# Shaping an antibody against a sigma-70 region 2 domain

The target is a Phocaeicola protein containing an RNA polymerase sigma-70 region 2 domain, and the sequence may represent just one domain. Its site is a largely helical surface mixing greasy and charged side chains, bordered by a loop near the chain's end.

Target: MDTTDDFDIKDLISELQANSKKAYTQLYNKYSALLYSFVFKLTKSDTLSQDIVQEAFIKIWINRKELSIDISIKSYLFHLVPNLQ

Starting antibody Fv: VH: EVQLQQPGPVLVKPGASVRMSCKASGYDFDDNAMNWVKQSHGKSLEWIGIIIEELDYIKYNQKFKGKATLTVDTSSSTAYMELNSLTSEDSAVYYCTRHKILKNYVSAMAYWGQGTSVTVSS VL: DVVLTQTPLSLPVNIGDQASISCKSTKSLVDGGGITSLDWYLQKPGQSPQLLIYLVSKRYSGVPDRFSGSGSGTDFTLKISRVEAEDLGVYYCFQDRFPSTFGSGTKLEIK

Modelled complex:
Amino acid sequence: MDTTDDFDIKDLISELQANSKKAYTQLYNKYSALLYSFVFKLTKSDTLSQDIVQEAFIKIWINRKELSIDISIKSYLFHLVPNLQ
Amino acid sequence: EVQLQQPGPVLVKPGASVRMSCKASGYDFDDNAMNWVKQSHGKSLEWIGIIIEELDYIKYNQKFKGKATLTVDTSSSTAYMELNSLTSEDSAVYYCTRHKILKNYVSAMAYWGQGTSVTVSS
Amino acid sequence: DVVLTQTPLSLPVNIGDQASISCKSTKSLVDGGGITSLDWYLQKPGQSPQLLIYLVSKRYSGVPDRFSGSGSGTDFTLKISRVEAEDLGVYYCFQDRFPSTFGSGTKLEIK
Repeated sequence: MDTTDDFDIKDLISELQANSKKAYTQLYNKYSALLYSFVFKLTKSDTLSQDIVQEAFIKIWINRKELSIDISIKSYLFHLVPNLQ
Repeated sequence: EVQLQQPGPVLVKPGASVRMSCKASGYDFDDNAMNWVKQSHGKSLEWIGIIIEELDYIKYNQKFKGKATLTVDTSSSTAYMELNSLTSEDSAVYYCTRHKILKNYVSAMAYWGQGTSVTVSS
Repeated sequence: DVVLTQTPLSLPVNIGDQASISCKSTKSLVDGGGITSLDWYLQKPGQSPQLLIYLVSKRYSGVPDRFSGSGSGTDFTLKISRVEAEDLGVYYCFQDRFPSTFGSGTKLEIK
């Protein structure tokens, strides 16, 4: 069974660039838990981790019109968080 | 040409509230986030917060939580900030500022209002 | 919170001199992709801040090439190779992690 969503990531990026809140929410639902788990292992703080995750998604929204249709959104999200070491 | 229009100076009494506007023109108001910045006389700039109405998202600097309230009226392309329970420490110039999308997946605050000077009579 | 400390606080120069302004951050501004986000603003007398430099070293549109930014991690520098009268004002560095913060400011003034 394919676990991918019902839509193409390229279509999601295009909708995001057209100011779609629905596309933003779909992106958040797809990746937020994964990003949170990564950040929490390093911060050990629920509140700080939630803030860092939100900031990453807010950066994607603010920069949405510059995104390449070919970008790896998952990789980009992980690059946007602070270098937590 | 993108412009952010802010009202001129206001004089208010301690304990009152003031609501100031920031009207955007020159492109779609709901494309970018709106930031607010405080500058007290002779002091550095302080970021108050950011509002993104399309996402129902507001983030306040903790120092201003409970003091400042950010809202947006998309139909008039106008952002608002309300300051409550004014004291002399709230006397400052208040700027609205907006991100511009730049190269390399980055944006920066490139659009600034002219600032609203608030004086709280002491 | 990230604190940005600038030196000097006041920088008197002659026209034509080189000027150098330091900004130090209490935390590294490097992200997970190795990108460092540090911006520079100029506030001329009686004006709003204006963007000069973004991403440590990238000049904003219309900014003359006599302005250059450099640095890494926690230490950043803005240089003006030949100061002109229109460069007078207060320079601020800025970082965009929440809560976003400005540096303490450096006033560039003519001797």

All structures and binding effects here are a model's presumably reasonable guesses, not measurements. Antibody residues are marked heavy or light and numbered sequentially along each chain; unmarked residues belong to the target.

## 1. Heavy L55E

Heavy L55, in CDR-H2, rests against Y24 and W61. Does swapping it for glutamate compromise predicted binding relative to the starting design?

Yes, severely. The model cannot place the antibody with confidence, probably because a charged carboxylate suits two aromatic rings poorly.

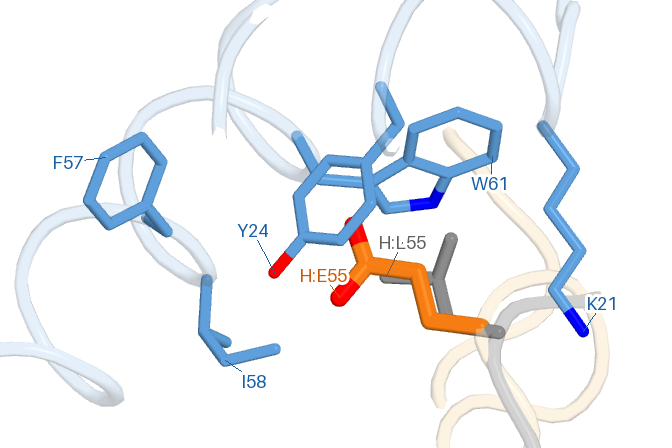
Heavy L55E laid onto the earlier pose near Y24 and W61, with the old side chain gray, the new one orange and target residues blue. Dashes in these pictures mark polar contacts in a single prediction; only those that persist from model to model count as bonds in the text.

## 2. Heavy I52P/L55P

Heavy I52 lies against I58 and W61, and heavy L55 against Y24 and W61. Are two prolines tolerated here without loss of predicted affinity?

No, much is lost, and no reliable pose emerges. The prolines may distort CDR-H2 while shrinking its greasy surface, though their effects cannot be separated.

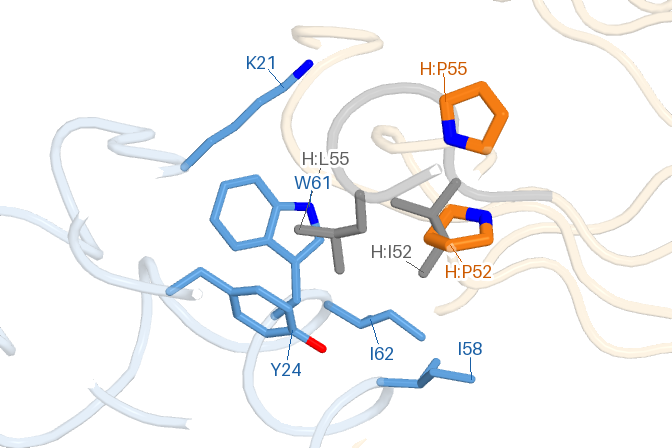
Heavy I52P/L55P beside Y24, I58 and W61.

## 3. Light G33P

Light G33, in CDR-L1, shares a backbone hydrogen bond with H79. I'm curious: does proline here leave the target bound more firmly in the model?

No, far less firmly. Proline touches H79 without that bond. Light G32 also loses its bond to H79, and heavy K59 its salt bridge to D51. Proline's rigid ring and missing amide hydrogen probably disrupt the backbone pairing.

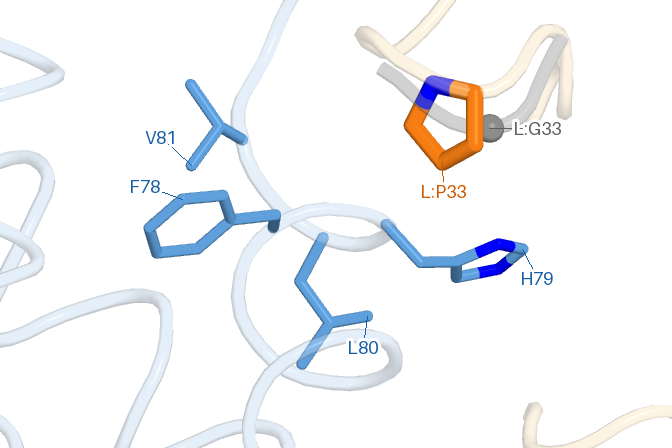
Light G33P beside H79 and V81.

## 4. Heavy I50S/I52V

Heavy I50 grazes I62, while heavy I52 meets I58 and W61. Can you tell me whether these smaller side chains improve or worsen predicted binding?

They worsen it greatly, leaving the pose uncertain. Together they may strip too much hydrocarbon from this greasy patch.

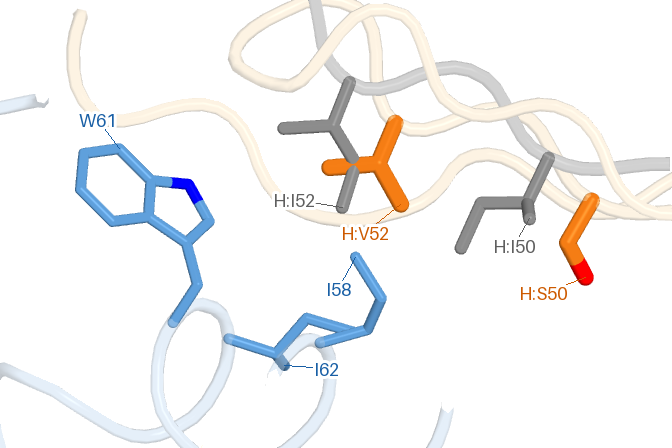
Heavy I50S/I52V near I58, W61 and I62.

## 5. Heavy I52L

Does exchanging heavy I52, the partner of I58 and W61, for its isomer leucine compromise modelled binding?

Yes, badly. Leucine keeps both partners and light D31 settles against H79, but the heavy D56 salt bridge to K21 and the light G33 bond to H79 disappear. Different branching may nudge the whole antibody, suggesting that exact shape matters here.

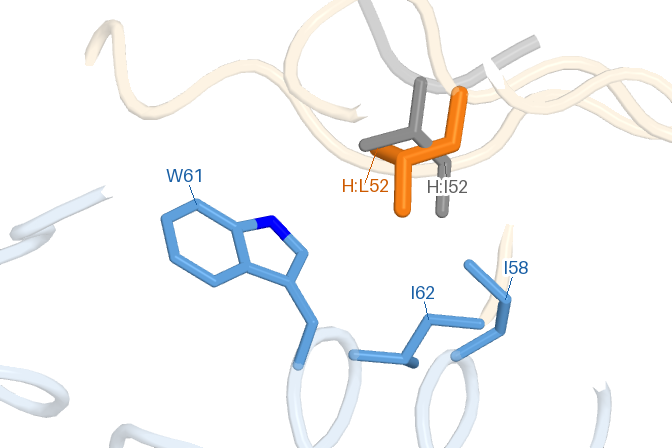
Heavy I52L beside I58 and W61.

## 6. Light D96E

Light D96, in CDR-L3, only brushes the target's K59. Is glutamate tolerated without loss of predicted affinity?

Yes, and it even improves. Light E96 forms a salt bridge with K59, plausibly because its extra carbon brings the charge within easier reach. This swap is carried forward in the best design so far.

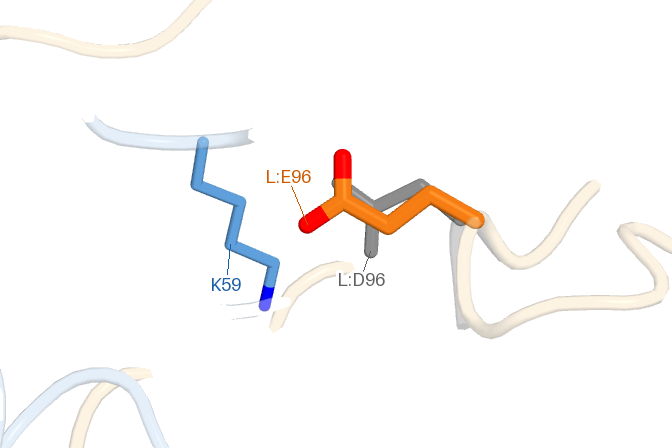
Light D96E beside the target's K59.

## 7. Heavy I101S

Heavy I101, in CDR-H3, leans on K65 and E66. I'd appreciate your insight: is serine expected to hold the target more firmly than the best design so far does?

No, about as firmly, so it is not kept. Serine retains only E66, while heavy I52 picks up I62. These charged neighbors seem not to need a large greasy partner.

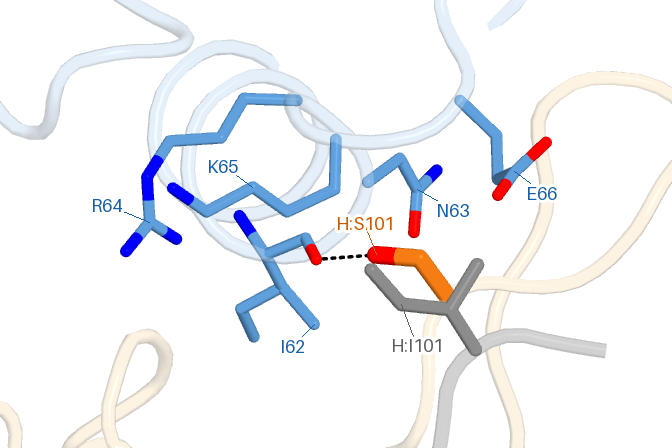
Heavy I101S near K65 and E66.

## 8. Heavy S107W

Heavy S107 hydrogen-bonds to N63 through both backbone and side chain. Can you tell me whether tryptophan improves or worsens computed binding?

It worsens it. Both bonds give way to contact with I62. Heavy I101 shifts from K65 to I62, and heavy I52 loses W61. The bulky ring probably crowds a spot suited to a small polar group.

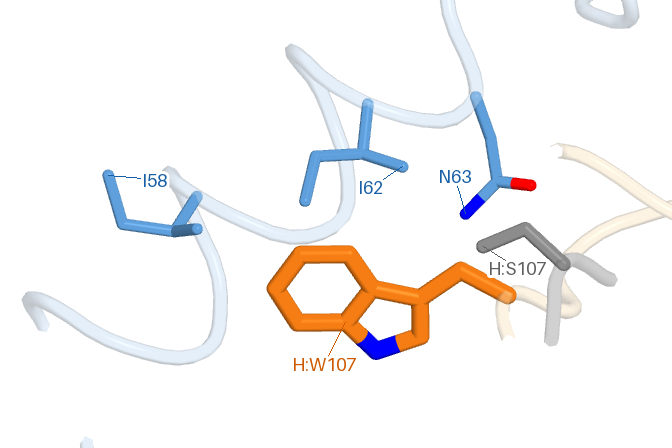
Heavy S107W beside I62 and N63.

## 9. Heavy D56K/H99N

Heavy D56 forms a salt bridge with K21, and heavy H99 sits against I62. Does this pair of swaps compromise predicted binding?

Yes, sharply. Both new residues merely skim those partners, although heavy I52 gains I62. Lysine facing lysine should repel, and asparagine offers less surface than histidine; either could contribute.

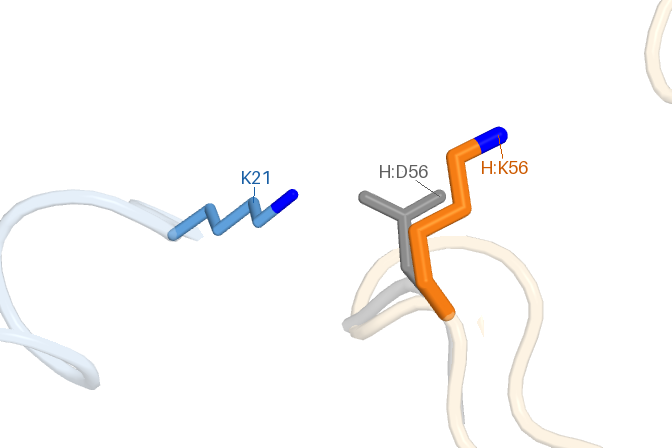
Heavy D56K beside K21.

## 10. Light G33N

Light G33 pairs its backbone with that of H79. Is asparagine tolerated here without loss of modelled affinity?

No, the loss is large. Yet asparagine keeps the bond, adds another to the H79 backbone and nestles against that residue, so the contacts don't explain it. Since proline also fares badly, the loop may need glycine's flexibility.

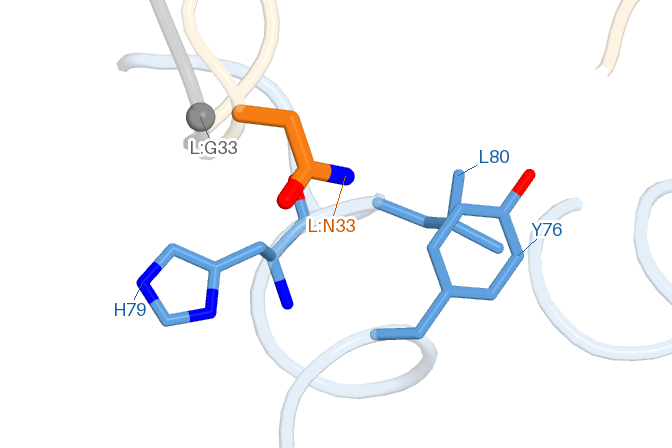
Light G33N beside H79.

## 11. Heavy E54F with light D31Y

Heavy E54 touches W61, and light D31 skims the stretch from H79 to N83. I wonder whether two aromatic replacements make for a firmer predicted grip?

No, a far weaker one. Phenylalanine meets N19 and W61, and tyrosine meets V81 and P82, but light G33 loses its bond to H79. Added bulk may unsettle that pairing, though neither swap is tested alone.

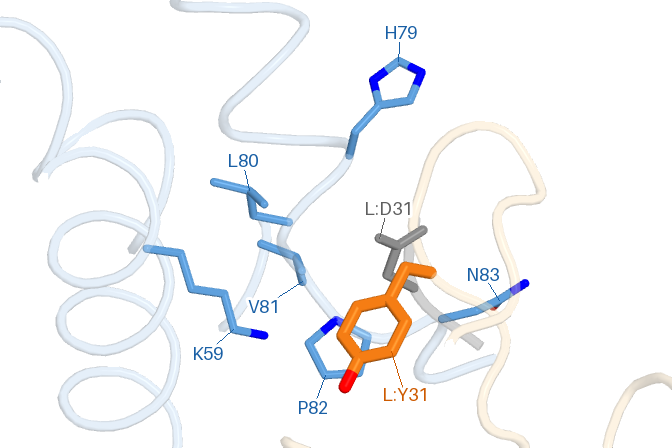
Light D31Y near V81 and P82.

## 12. Heavy I101P

Heavy I101 contacts K65 and E66. Can you tell me whether proline improves or worsens expected binding?

Neither; it looks neutral, and isoleucine stays. Like serine, proline touches only E66, suggesting that the K65 contact adds little.

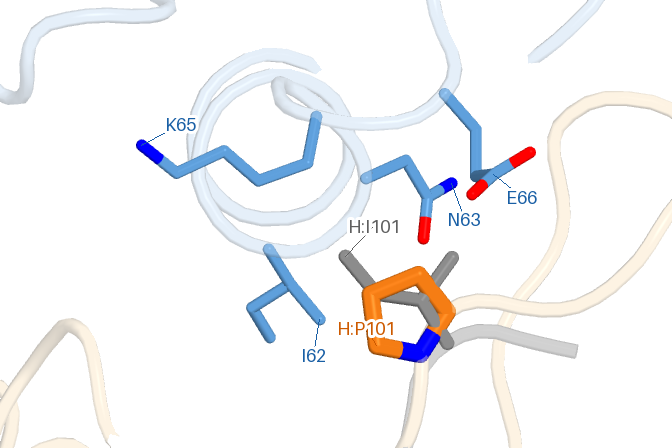
Heavy I101P near K65 and E66.

## 13. Light F98Y

Light F98 lies against E55 and hydrogen-bonds to it through the backbone. Does tyrosine's added hydroxyl compromise predicted binding?

Yes, heavily. In an altered pose, tyrosine meets the target's L48, I52 and P82 instead. Light D31 gains H79, but backbone bonds vanish from heavy S107 to N63 and from light G32 and G33 to H79. The hydroxyl perhaps cannot fit the original arrangement.

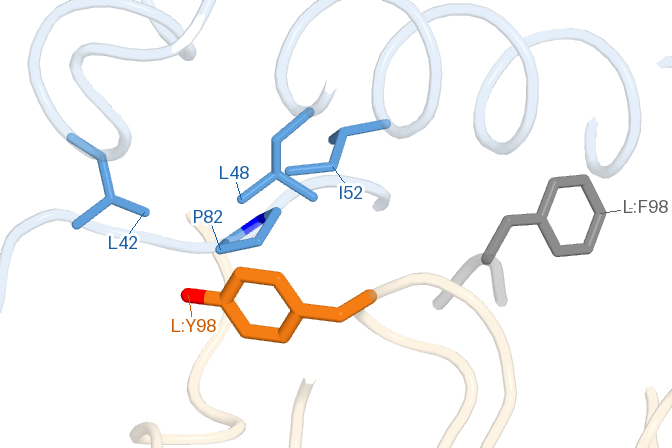
Light F98Y near the target's L48, I52 and P82, with the old binder laid onto the new pose.

## 14. Light D31S/R97G

Light D31 grazes H79 through N83, while light R97 rests on P82. Are serine and glycine tolerated without loss of computed affinity?

No, it falls steeply. Serine still only brushes that stretch, glycine makes no lasting contact, and light F98 loses its bond to E55. Removing arginine may loosen CDR-L3, but serine could share the blame.

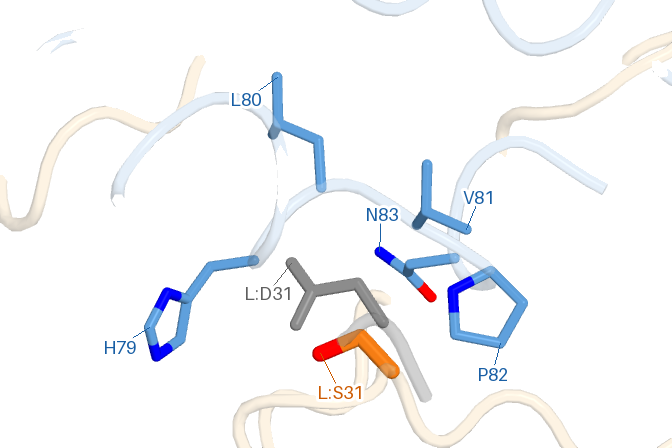
Light D31S near H79, V81, P82 and N83.

## 15. Light G32L/E96D

Light G32 makes backbone hydrogen bonds with H79 and V81, and light E96 bridges to K59. I'm curious whether these swaps leave the target bound more firmly in the model than the best design so far does?

Yes, more firmly, and both are carried forward. Leucine preserves the backbone bonds while fitting against F38, H79, V81, P82 and N83, and light D31 gains L80. The restored aspartate now bridges to K59 too.

This design differs from the start only by light G32L and is predicted to outperform it, which points to leucine covering a partly greasy surface that glycine leaves bare.

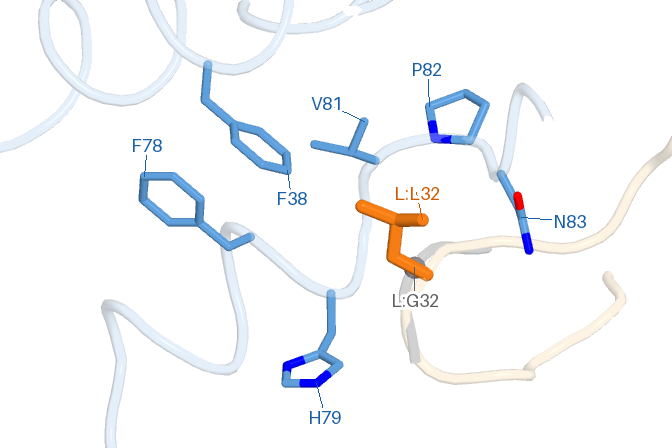
Light G32L among F38, H79, V81, P82 and N83.

## 16. Light D96Y

Light D96 holds a salt bridge with K59. Can you tell me whether tyrosine improves or worsens predicted binding?

It worsens it greatly. Tyrosine finds no stable partner, although heavy Y105 gains I71. With both acids able to pair with K59, the missing negative charge is the likely cause.

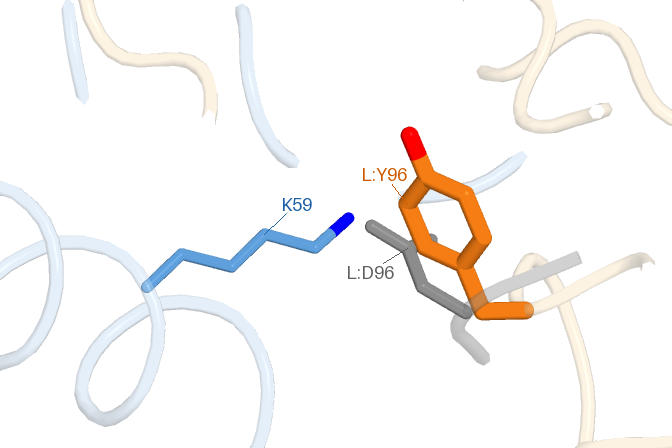
Light D96Y near the target's K59.

## What the target wants

The best design overall comes from round 15, with light G32L as its only net change and a confidently predicted interface.

Final antibody: VH: EVQLQQPGPVLVKPGASVRMSCKASGYDFDDNAMNWVKQSHGKSLEWIGIIIEELDYIKYNQKFKGKATLTVDTSSSTAYMELNSLTSEDSAVYYCTRHKILKNYVSAMAYWGQGTSVTVSS VL: DVVLTQTPLSLPVNIGDQASISCKSTKSLVDLGGITSLDWYLQKPGQSPQLLIYLVSKRYSGVPDRFSGSGSGTDFTLKISRVEAEDLGVYYCFQDRFPSTFGSGTKLEIK

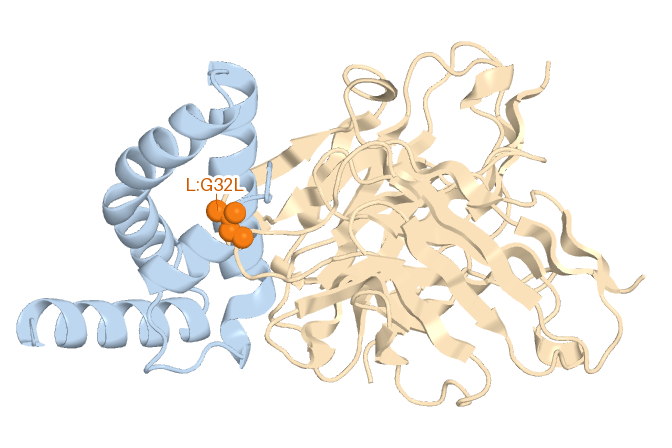
The final complex, with the target pale blue, the antibody pale orange and the side chain that differs from the start as orange spheres.

The predictions favor a closely fitted greasy surface over Y24, I58 and W61, supplied by heavy I52 and L55. Along H79 to N83, they favor backbone pairing with CDR-L1, with leucine at light 32 reaching F38 and glycine at light 33.

They also favor an acid at light 96 for K59, a small polar residue at heavy 107 for N63, and phenylalanine at light 98 beside E55. Heavy D56 opposite K21 and light R97 against P82 look worth keeping, though each is changed only in a pair. Heavy 101 is forgiving, accepting serine or proline.

The modelled results argue against charge at heavy 55, bulk at heavy 107 and disturbing the CDR-L1 backbone bonds. Even swaps as mild as heavy I52L and light F98Y are predicted to cost a great deal.